Interviewer: The target is a DUF6894 domain-containing protein from Microvirga sp. VF16: MRCYFHLVSGHNVIADDTGIDVANLQTAEAEARKAIQELRREGEEADEIWDDWQLNVADAAGRVLLSLPLKAVL

The starting antibody Fv, numbered sequentially along each chain: VH: EVQLVESGGGLVQPGGSLRLSCAASGFRFAFYSMSWVRQAPGKGPEWVANIKVLDGKTHYVDSVKGRFTISRDNAKNSLYLQMNSLRAEDTAVYYCARLRGRENLFIYWGQGTLVTVSS VL: DIQMTQSPSSLSASVGDRVTVTCRASEFISNKLNWYQQKPGKAPKVLIYAADNLESGVPSRFSGSGSGTDFTLTISSLQPEDFATYYCQQGYSYRITFGQGTKLEIK

The two are predicted to dock like this:
Amino acid sequence: MRCYFHLVSGHNVIADDTGIDVANLQTAEAEARKAIQELRREGEEADEIWDDWQLNVADAAGRVLLSLPLKAVL
Amino acid sequence: EVQLVESGGGLVQPGGSLRLSCAASGFRFAFYSMSWVRQAPGKGPEWVANIKVLDGKTHYVDSVKGRFTISRDNAKNSLYLQMNSLRAEDTAVYYCARLRGRENLFIYWGQGTLVTVSS
Amino acid sequence: DIQMTQSPSSLSASVGDRVTVTCRASEFISNKLNWYQQKPGKAPKVLIYAADNLESGVPSRFSGSGSGTDFTLTISSLQPEDFATYYCQQGYSYRITFGQGTKLEIK
């Protein structure tokens, strides 16, 4: 299945127009957690800047399959 | 692996224009702030412009304000620098770089593209 | 703007030597000082970020120290691949600035 990883905060969206192919939703969640960990390690100025952001995993139709708050991922 | 590949450099007369492109791969381009950094022959690097991921805000070194425009197309994983009203002092190798905002660190750099402004 | 002054501007050394390069900011920059290595025809490469943090994959013979306005890059035992130009860069201000470089040459 093709999944898209969008960063969202209120009305702000940083969209993933490329996506990746994953075998199942469990694999998609693992990729999402990895992406959040990388963003927090190598991303913007301070971790609290992301406090109200979440990563939405969506299908090709735009349906949100999973939502992970950035502050909840270590 | 992270790759940044610049293109669009060349020889141009003073007052002319060029558009630089940077193709990004190996990372989620849309999630990161990006920068242009230039280096004149025999000189140290000079930060030129950045575009921030969170709000899309742009910042420029004073010498290029009003002449240069940084932009990005996340669907194409591409960063751009539109350079207008070029001057001899703009002659440099231009690097695309991924910016890490915590330290304002240029964590990854491309190979650079040479811009020569000469009569 | 914050001016970054590197010293020395050039240095000759032998393999195995301990080498020290300094960088001074014209005003307080906390620990927001990054070090880069550049070889001819190549882009700069990160060595040290935030004064004393070694970037992943950089050999442990490189180290950084300092805070405020005075910063030091040290190479504990110089190797043949370390002959390059070294730049410091402050990231404290959004008006990012670099030093003019220290060229390290083989003796």
């Amino acid at each position: 299945m093709r999944c898209y990883f969008h960063l969202v905060s209120g009305h702000n969206v940083i969209a993933d127009d490329t996506g990746i192919d994953v075998a199942n939703l469990q694999t998609a969640e693992a990729e999402a957690r990895k992406a959040i960990q990388e963003l927090r390690r190598e991303g913007e100025e301070a971790d609290e800047i992301w406090d109200d952001w979440q990563l939405n995993v969506a299908d090709a139709a735009g349906r949100v399959l999973l939502s992970l708050p950035l502050k909840a991922v270590l | 692996e992270v790759q940044l590949v610049e293109s669009g450099g060349g020889l141009v007369q003073p007052g002319g224009s060029l558009r630089l492109s940077c193709a990004a791969s190996g990372f989620r381009f849309a999630f990161y702030s990006m920068s242009w950094v230039r280096q004149a022959p025999g000189k140290g690097p000079e930060w030129v412009a950045n575009i921030k991921v969170l709000d899309g805000k742009t910042h420029y070194v004073d010498s290029v304000k009003g002449r240069f425009t940084i932009s990005r197309d996340n669907a194409k994983n591409s960063l751009y620098l539109q350079m207008n009203s070029l001057r001899a002092e703009d002659t440099a190798v231009y690097y695309c770089a991924r910016l890490r905002g915590r330290e304002n660190l240029f964590i990854y750099w491309g190979q650079g593209t040479l811009v020569t402004v000469s009569s | 703007d914050i001016q970054m002054t590197q010293s020395p501007s050039s240095l000759s050394a032998s393999v195995g030597d301990r080498v020290t390069v300094t960088c001074r900011a014209s005003e307080f920059i906390s620990n927001k000082l990054n070090w880069y290595q550049q070889k001819p025809g190549k882009a700069p490469k990160v060595l040290i970020y935030a004064a004393d943090n070694l970037e992943s994959g950089v050999p442990s013979r490189f180290s950084g120290s300092g805070s405020g306005t005075d910063f030091t890059l040290t190479i504990s035992s110089l190797q043949p691949e370390d002959f390059a130009t070294y730049y410091c860069q402050q990231g404290y201000s959004y008006r990012i600035t670099f030093g003019q470089g220290t060229k390290l040459e083989i003796k």

Designer: All structures and outcomes here are computed, not measured.

Interviewer: Does VH Y32K+V53L push affinity up or down?

Designer: Up, by prediction, making this the running best. In CDR-H1, Tyr32 grazes target Glu38, Leu39 and Glu42; lysine only brushes Glu42, though its charge suits that acidic patch. In CDR-H2, the longer Leu53 keeps target Ile14 and adds Trp50. Either substitution could be responsible.

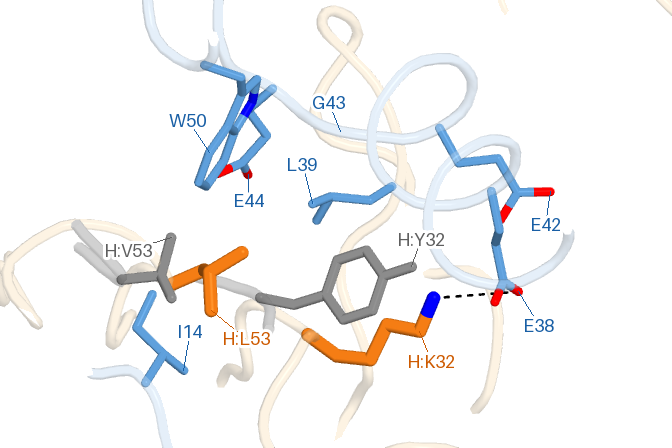
VH Y32K+V53L near target Ile14, Glu42 and Trp50, with old side chains gray, new ones orange and target residues blue. Throughout, dashed lines are the polar contacts of just the one model drawn; the description keeps to bonds found in a majority of the models.

Interviewer: What happens to binding with VH R28I+G101P?

Designer: It is predicted to improve, so both substitutions join the running best. In CDR-H1, Ile28 keeps target Phe5, trading Ala35 and a Glu31 salt bridge for Asp16 and Ile20. In CDR-H3, Pro101 exchanges glycine's backbone hydrogen bond to target Glu42 for packing against Glu44. VH Phe31 also gains target Ala35 and Leu39, so better hydrophobic packing may outweigh the lost polar contacts.

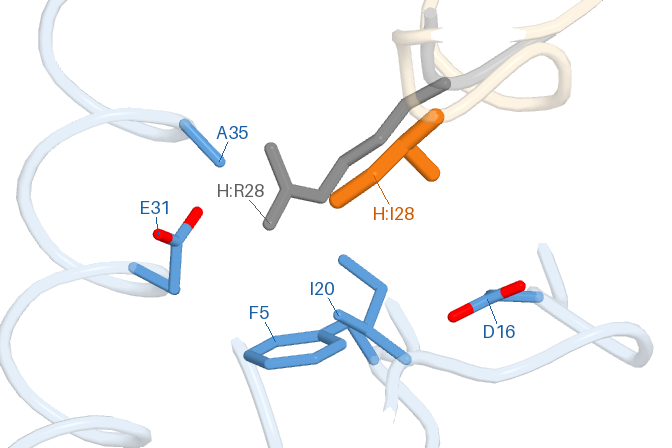
VH R28I near target Phe5, Asp16, Ile20 and Glu31.

Interviewer: How would binding shift with VH F31L+R100W+R102W plus VL K32Y?

Designer: It would likely weaken sharply, and no reliable complex emerges. Phe31 in CDR-H1 normally nestles among target Phe5, Leu7, Ile14, Ala35, Leu39 and Leu55. In CDR-H3, Arg100 rests against target Glu42, while Arg102 hydrogen-bonds to the backbone from Arg40 to Gly43. Those losses probably matter more than VL Lys32, which has no stable contact.

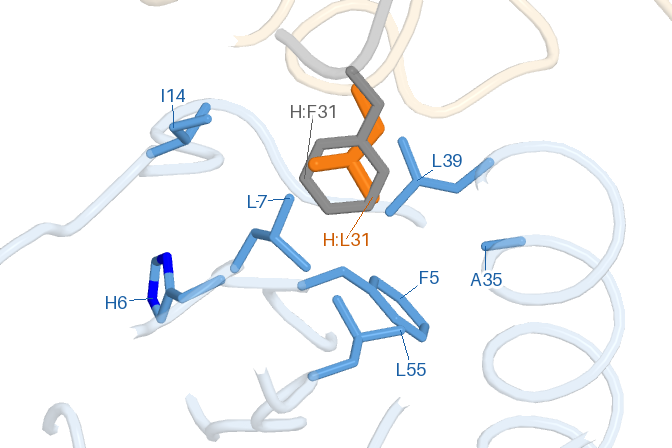
VH F31L near target Phe5, Leu7 and Leu39.

Interviewer: Judge the VH A30Y+K32Y+L54W+P101Y mutant: does binding drop?

Designer: Yes, steeply in the prediction, with no trustworthy pose. In the running best, Lys32 forms salt bridges with target Glu38 and Glu42, which tyrosine cannot replace. Ala30 skims target Ile14 to Asp16, Leu54 in CDR-H2 meets Ile49, Trp50 and Trp53, and Pro101 meets Glu44. I cannot single out one substitution.

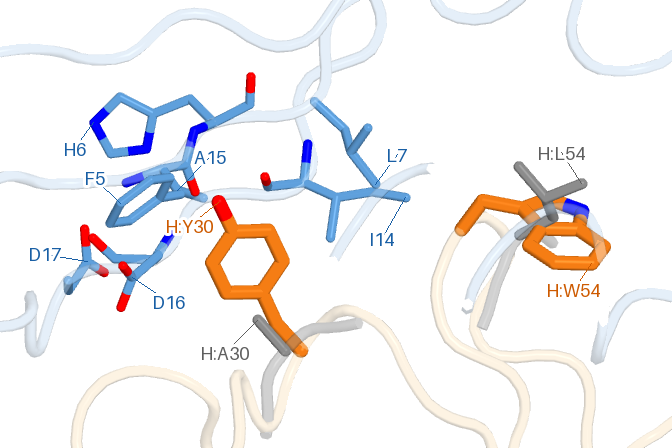
VH L54W+A30Y, overlaid on the earlier pose, near target Leu7, Ile14 and Asp16.

Interviewer: Which way does VH I28V+F31W+R100Y+R102N move affinity?

Designer: Far down, computationally, and the binder's placement becomes uncertain. Both side chains against target Phe5 change size, while two positive charges disappear beside Glu42. Asparagine may also be too short to reproduce Arg102's hydrogen bonds.

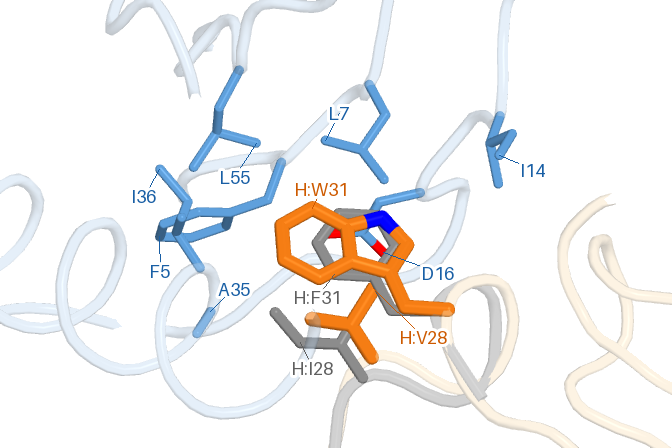
VH F31W+I28V near target Phe5, Leu7 and Asp16.

Interviewer: What becomes of binding with VH K52A+R98Q+R100I+R102F?

Designer: It probably deteriorates badly; the model cannot settle on a complex. Lys52 in CDR-H2 normally forms a salt bridge with target Glu44, and Arg98 in CDR-H3 with Glu42. Neutralizing them along with Arg100 and Arg102 plausibly removes much of the attraction to this acidic stretch.

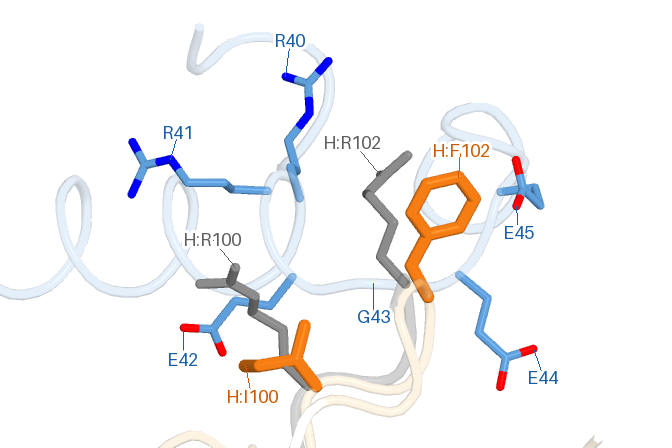
VH R102F+R100I, overlaid on the earlier pose, near target Arg40 through Glu45.

Interviewer: How would VH F31W+K32R shift binding?

Designer: It would likely weaken greatly. Arg32 preserves both salt bridges. Trp31 retains most of the hydrophobic cluster and hydrogen-bonds to target Phe5's backbone, but loses Ile14. VH Ile28 also loses target Ile20, and VH Arg100 approaches the like-charged target Arg41. These modest changes do not fully explain the fall.

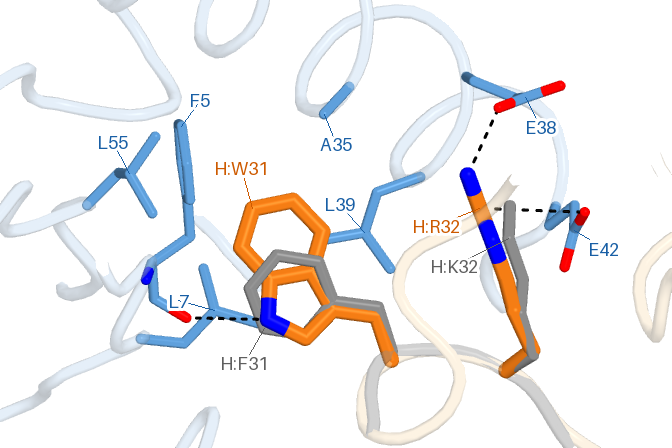
VH F31W+K32R near target Phe5, Glu38 and Glu42.

Interviewer: Does binding drop with VH F31Y+L53A+L54E+R98F?

Designer: Yes, heavily by prediction, leaving no dependable pose. Tyr31 brings a hydroxyl to the hydrophobic cluster, Ala53 shortens the side chain against target Ile14, Glu54 puts charge where leucine met Ile49 and Trp53, and Phe98 cannot form the Glu42 salt bridge. Any could contribute.

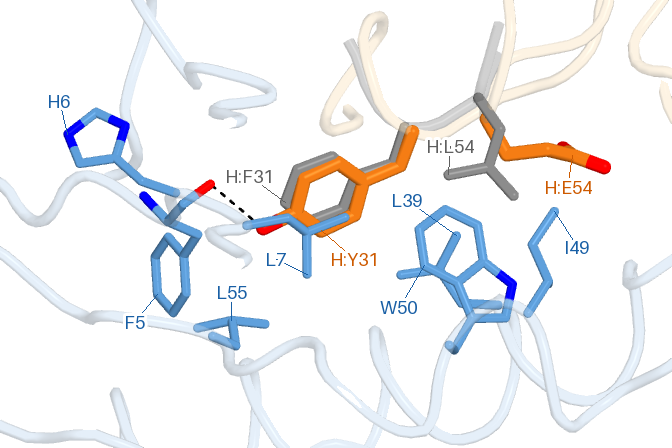
VH F31Y+L54E near target Phe5, Leu7, Ile49 and Trp50.

Interviewer: Is affinity higher or lower with VH F31I plus VL K32Y?

Designer: Much lower, the model suggests. Ile31 keeps only target Leu7 from phenylalanine's cluster, while position 32 in CDR-L1 has no lasting contact before or after. I infer that hydrophobicity alone is insufficient at VH 31, and that the ring's shape matters.

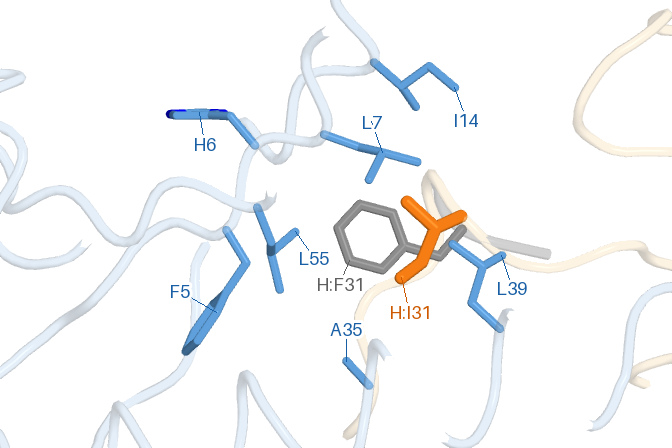
VH F31I near target Phe5, Leu7 and Leu55.

Interviewer: What does VH F31G+K52Y+L54P+R98H do to binding?

Designer: It probably deteriorates severely, with no credible binding arrangement. Glycine removes the ring from the hydrophobic cluster, proline may distort CDR-H2 beside target Trp53, and tyrosine and histidine are poor replacements in the salt bridges to Glu44 and Glu42.

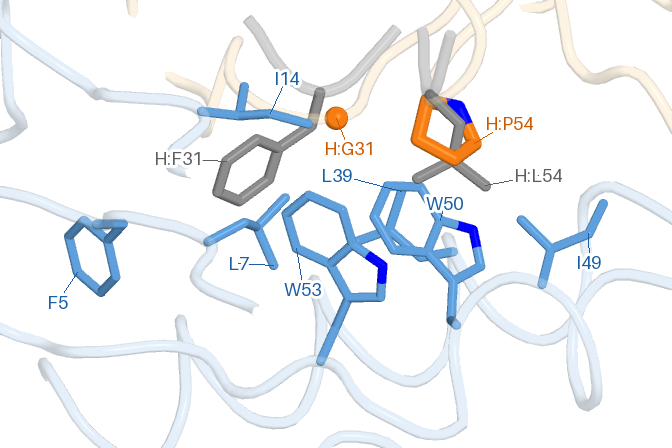
VH F31G+L54P near target Phe5, Leu7, Ile49 and Trp53.

Interviewer: How would binding respond to VH K52S+L54V?

Designer: It would likely weaken. Ser52 gives up the salt bridge to target Glu44, and Val54 keeps Trp50 but loses Ile49 and Trp53. Both side chains seem too short for their former partners.

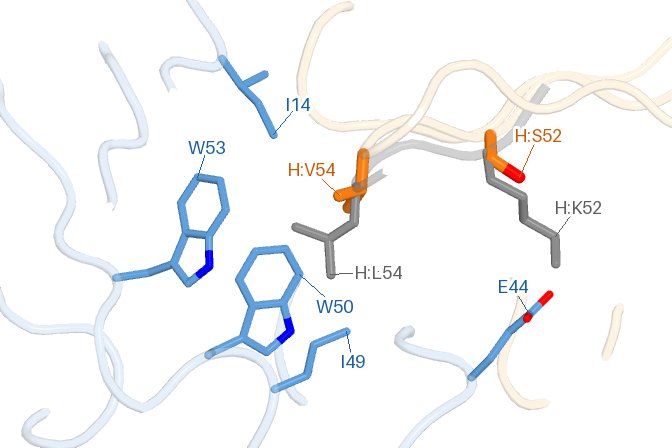
VH L54V+K52S near target Glu44, Ile49, Trp50 and Trp53.

Interviewer: Judge VH I28T+F31I+K52R+R102E: does binding fall?

Designer: Yes, a large predicted fall, without a convincing pose. Arg52 conserves the charge facing target Glu44, but Glu102 brings negative charge to that acidic region and lacks arginine's hydrogen-bond donors. Thr28 and Ile31 also offer less hydrophobic surface to target Phe5.

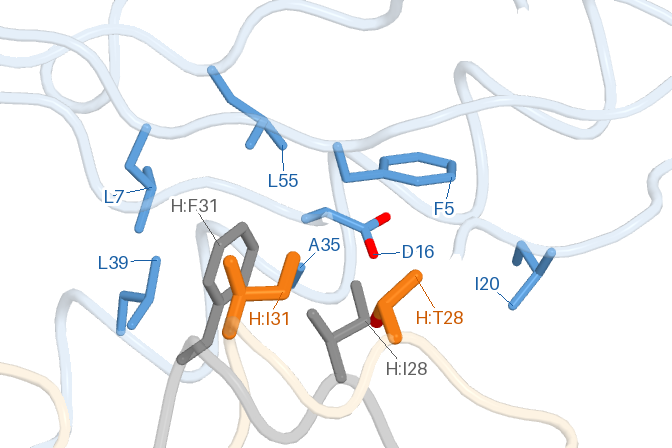
VH F31I+I28T near target Phe5, Leu7 and Ile20.

Interviewer: Does VH K52Q+L53T raise or lower affinity?

Designer: It lowers predicted affinity greatly. Neutral Gln52 no longer holds target Glu44, and the smaller, polar Thr53 only grazes Ile14. CDR-H2 apparently benefits from charge and hydrophobic reach, though this mutant cannot separate them.

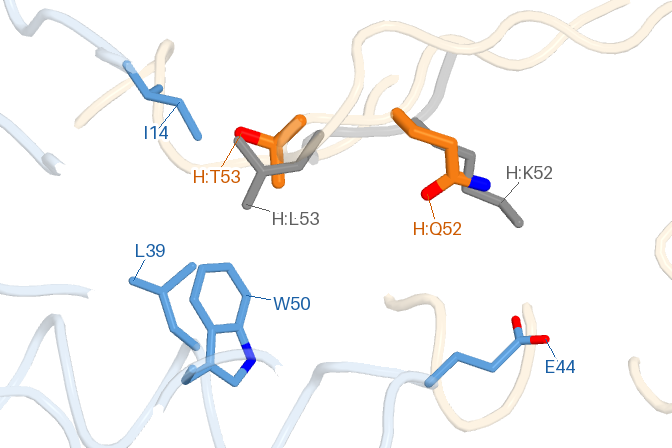
VH L53T+K52Q near target Ile14 and Glu44.

Interviewer: What happens when the binder carries VH K32G+R100I?

Designer: Binding probably deteriorates drastically, and the pose is unresolved. Glycine cannot bridge target Glu38 and Glu42, and isoleucine removes another positive charge beside Glu42. With Phe31 retained, this suggests hydrophobic packing needs electrostatic support.

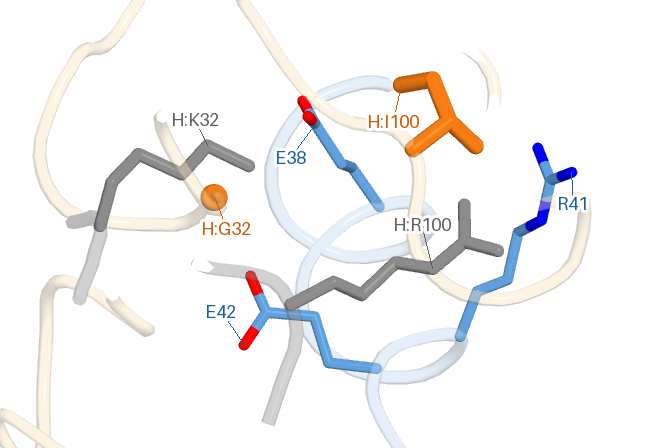
VH K32G+R100I near target Glu38, Arg41 and Glu42.

Interviewer: Where would VH F31L+P101S take binding?

Designer: It would likely weaken. Ser101 trades proline's contact with target Glu44 for a hydrogen bond to Glu42, but Leu31, like isoleucine, retains only Leu7. The new bond seemingly cannot offset the lost packing.

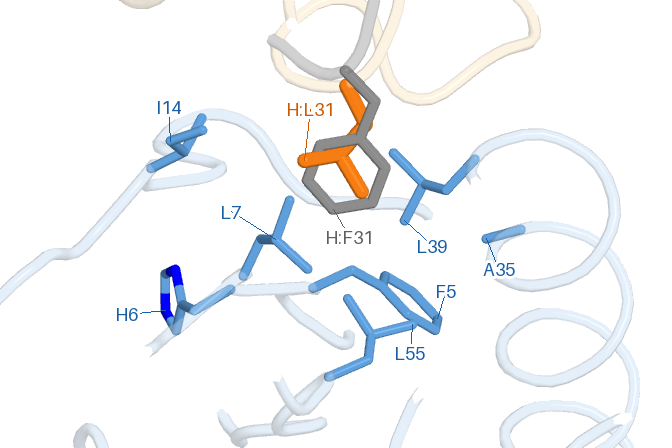
VH F31L near target Phe5, Leu7 and Leu39.

Interviewer: Does binding drop with VH L54W+L99W+I107G plus VL I96L?

Designer: No, it is predicted to climb, and this mutant becomes the running best. Trp54 keeps target Ile49 and Trp53, loses Trp50, and adds Leu7, Ile14, Leu39, Glu45 and Leu70. The other substitutions, in the CDR3 loops, have no stable target contact before or after. VH Arg98 loses its salt bridge to target Glu42, and VH Pro101 its contact with Glu44. Tryptophan's broad packing is the likeliest explanation, though it is not isolated. The earlier mutant containing L54W may have suffered from its other substitutions.

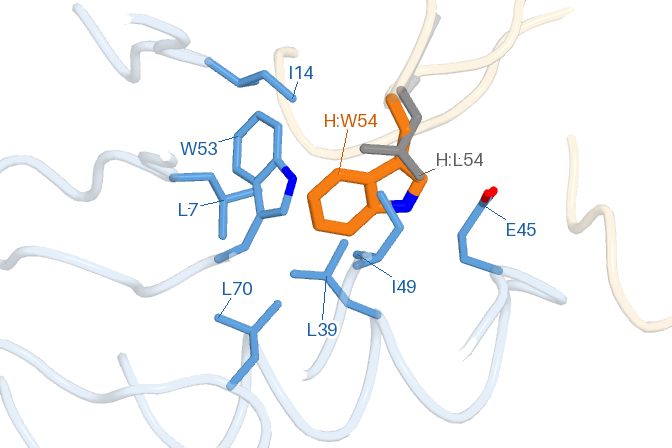
VH L54W near target Leu7, Ile14, Leu39, Trp53 and Leu70.

Interviewer: Does VH A30W+E103W send affinity up or down?

Designer: Far down, by prediction, with no well-defined complex. Ala30 only skims target Ile14 and Ala15, and Glu103 in CDR-H3 brushes Arg41 and Glu42. Those margins may lack room for tryptophan.

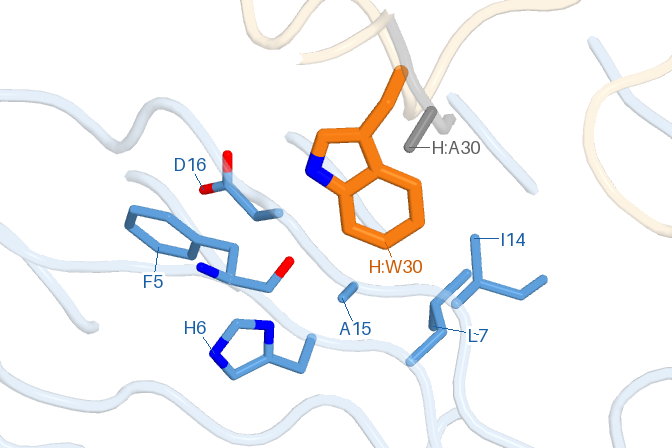
VH A30W near target Ile14, Ala15 and Asp16.

Interviewer: Which design comes out best overall?

Designer: The one carrying VH R28I+Y32K+V53L+L54W+L99W+G101P+I107G plus VL I96L. It has a confidently modelled interface and far better predicted binding than the start: VH: EVQLVESGGGLVQPGGSLRLSCAASGFIFAFKSMSWVRQAPGKGPEWVANIKLWDGKTHYVDSVKGRFTISRDNAKNSLYLQMNSLRAEDTAVYYCARWRPRENLFGYWGQGTLVTVSS VL: DIQMTQSPSSLSASVGDRVTVTCRASEFISNKLNWYQQKPGKAPKVLIYAADNLESGVPSRFSGSGSGTDFTLTISSLQPEDFATYYCQQGYSYRLTFGQGTKLEIK

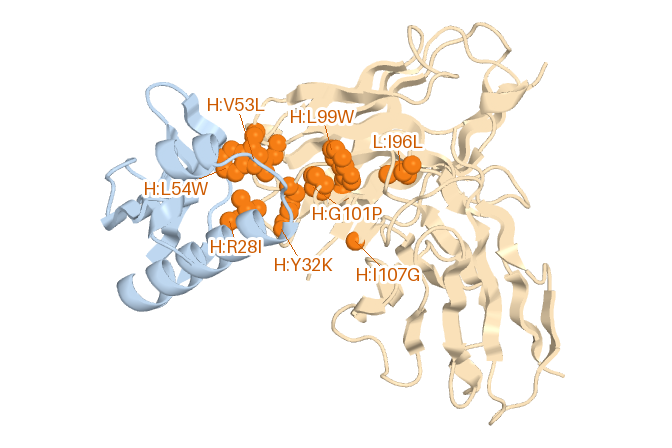
The whole final complex, with the target pale blue, the binder pale orange and side chains differing from the start as orange spheres.

Interviewer: What does this target want from a binder?

Designer: The predictions favor hydrophobic packing beside positive charge, both supplied by VH. Phe31 and Trp54 cover the target surface around Leu7, Ile14 and Leu39, flanked by Ile28 against target Phe5 and Leu53 against Ile14. VH Lys32 pairs with target Glu38 and Glu42, Arg100 rests against Glu42, and Arg102 hydrogen-bonds to the backbone from Arg40 to Gly43.

Since substitutions always come in groups, individual preferences remain inferences. The predictions disfavor replacing VH Phe31, shrinking positions 53 or 54, adding bulk at 30, and removing positive charge at 32, 52, 100 or 102.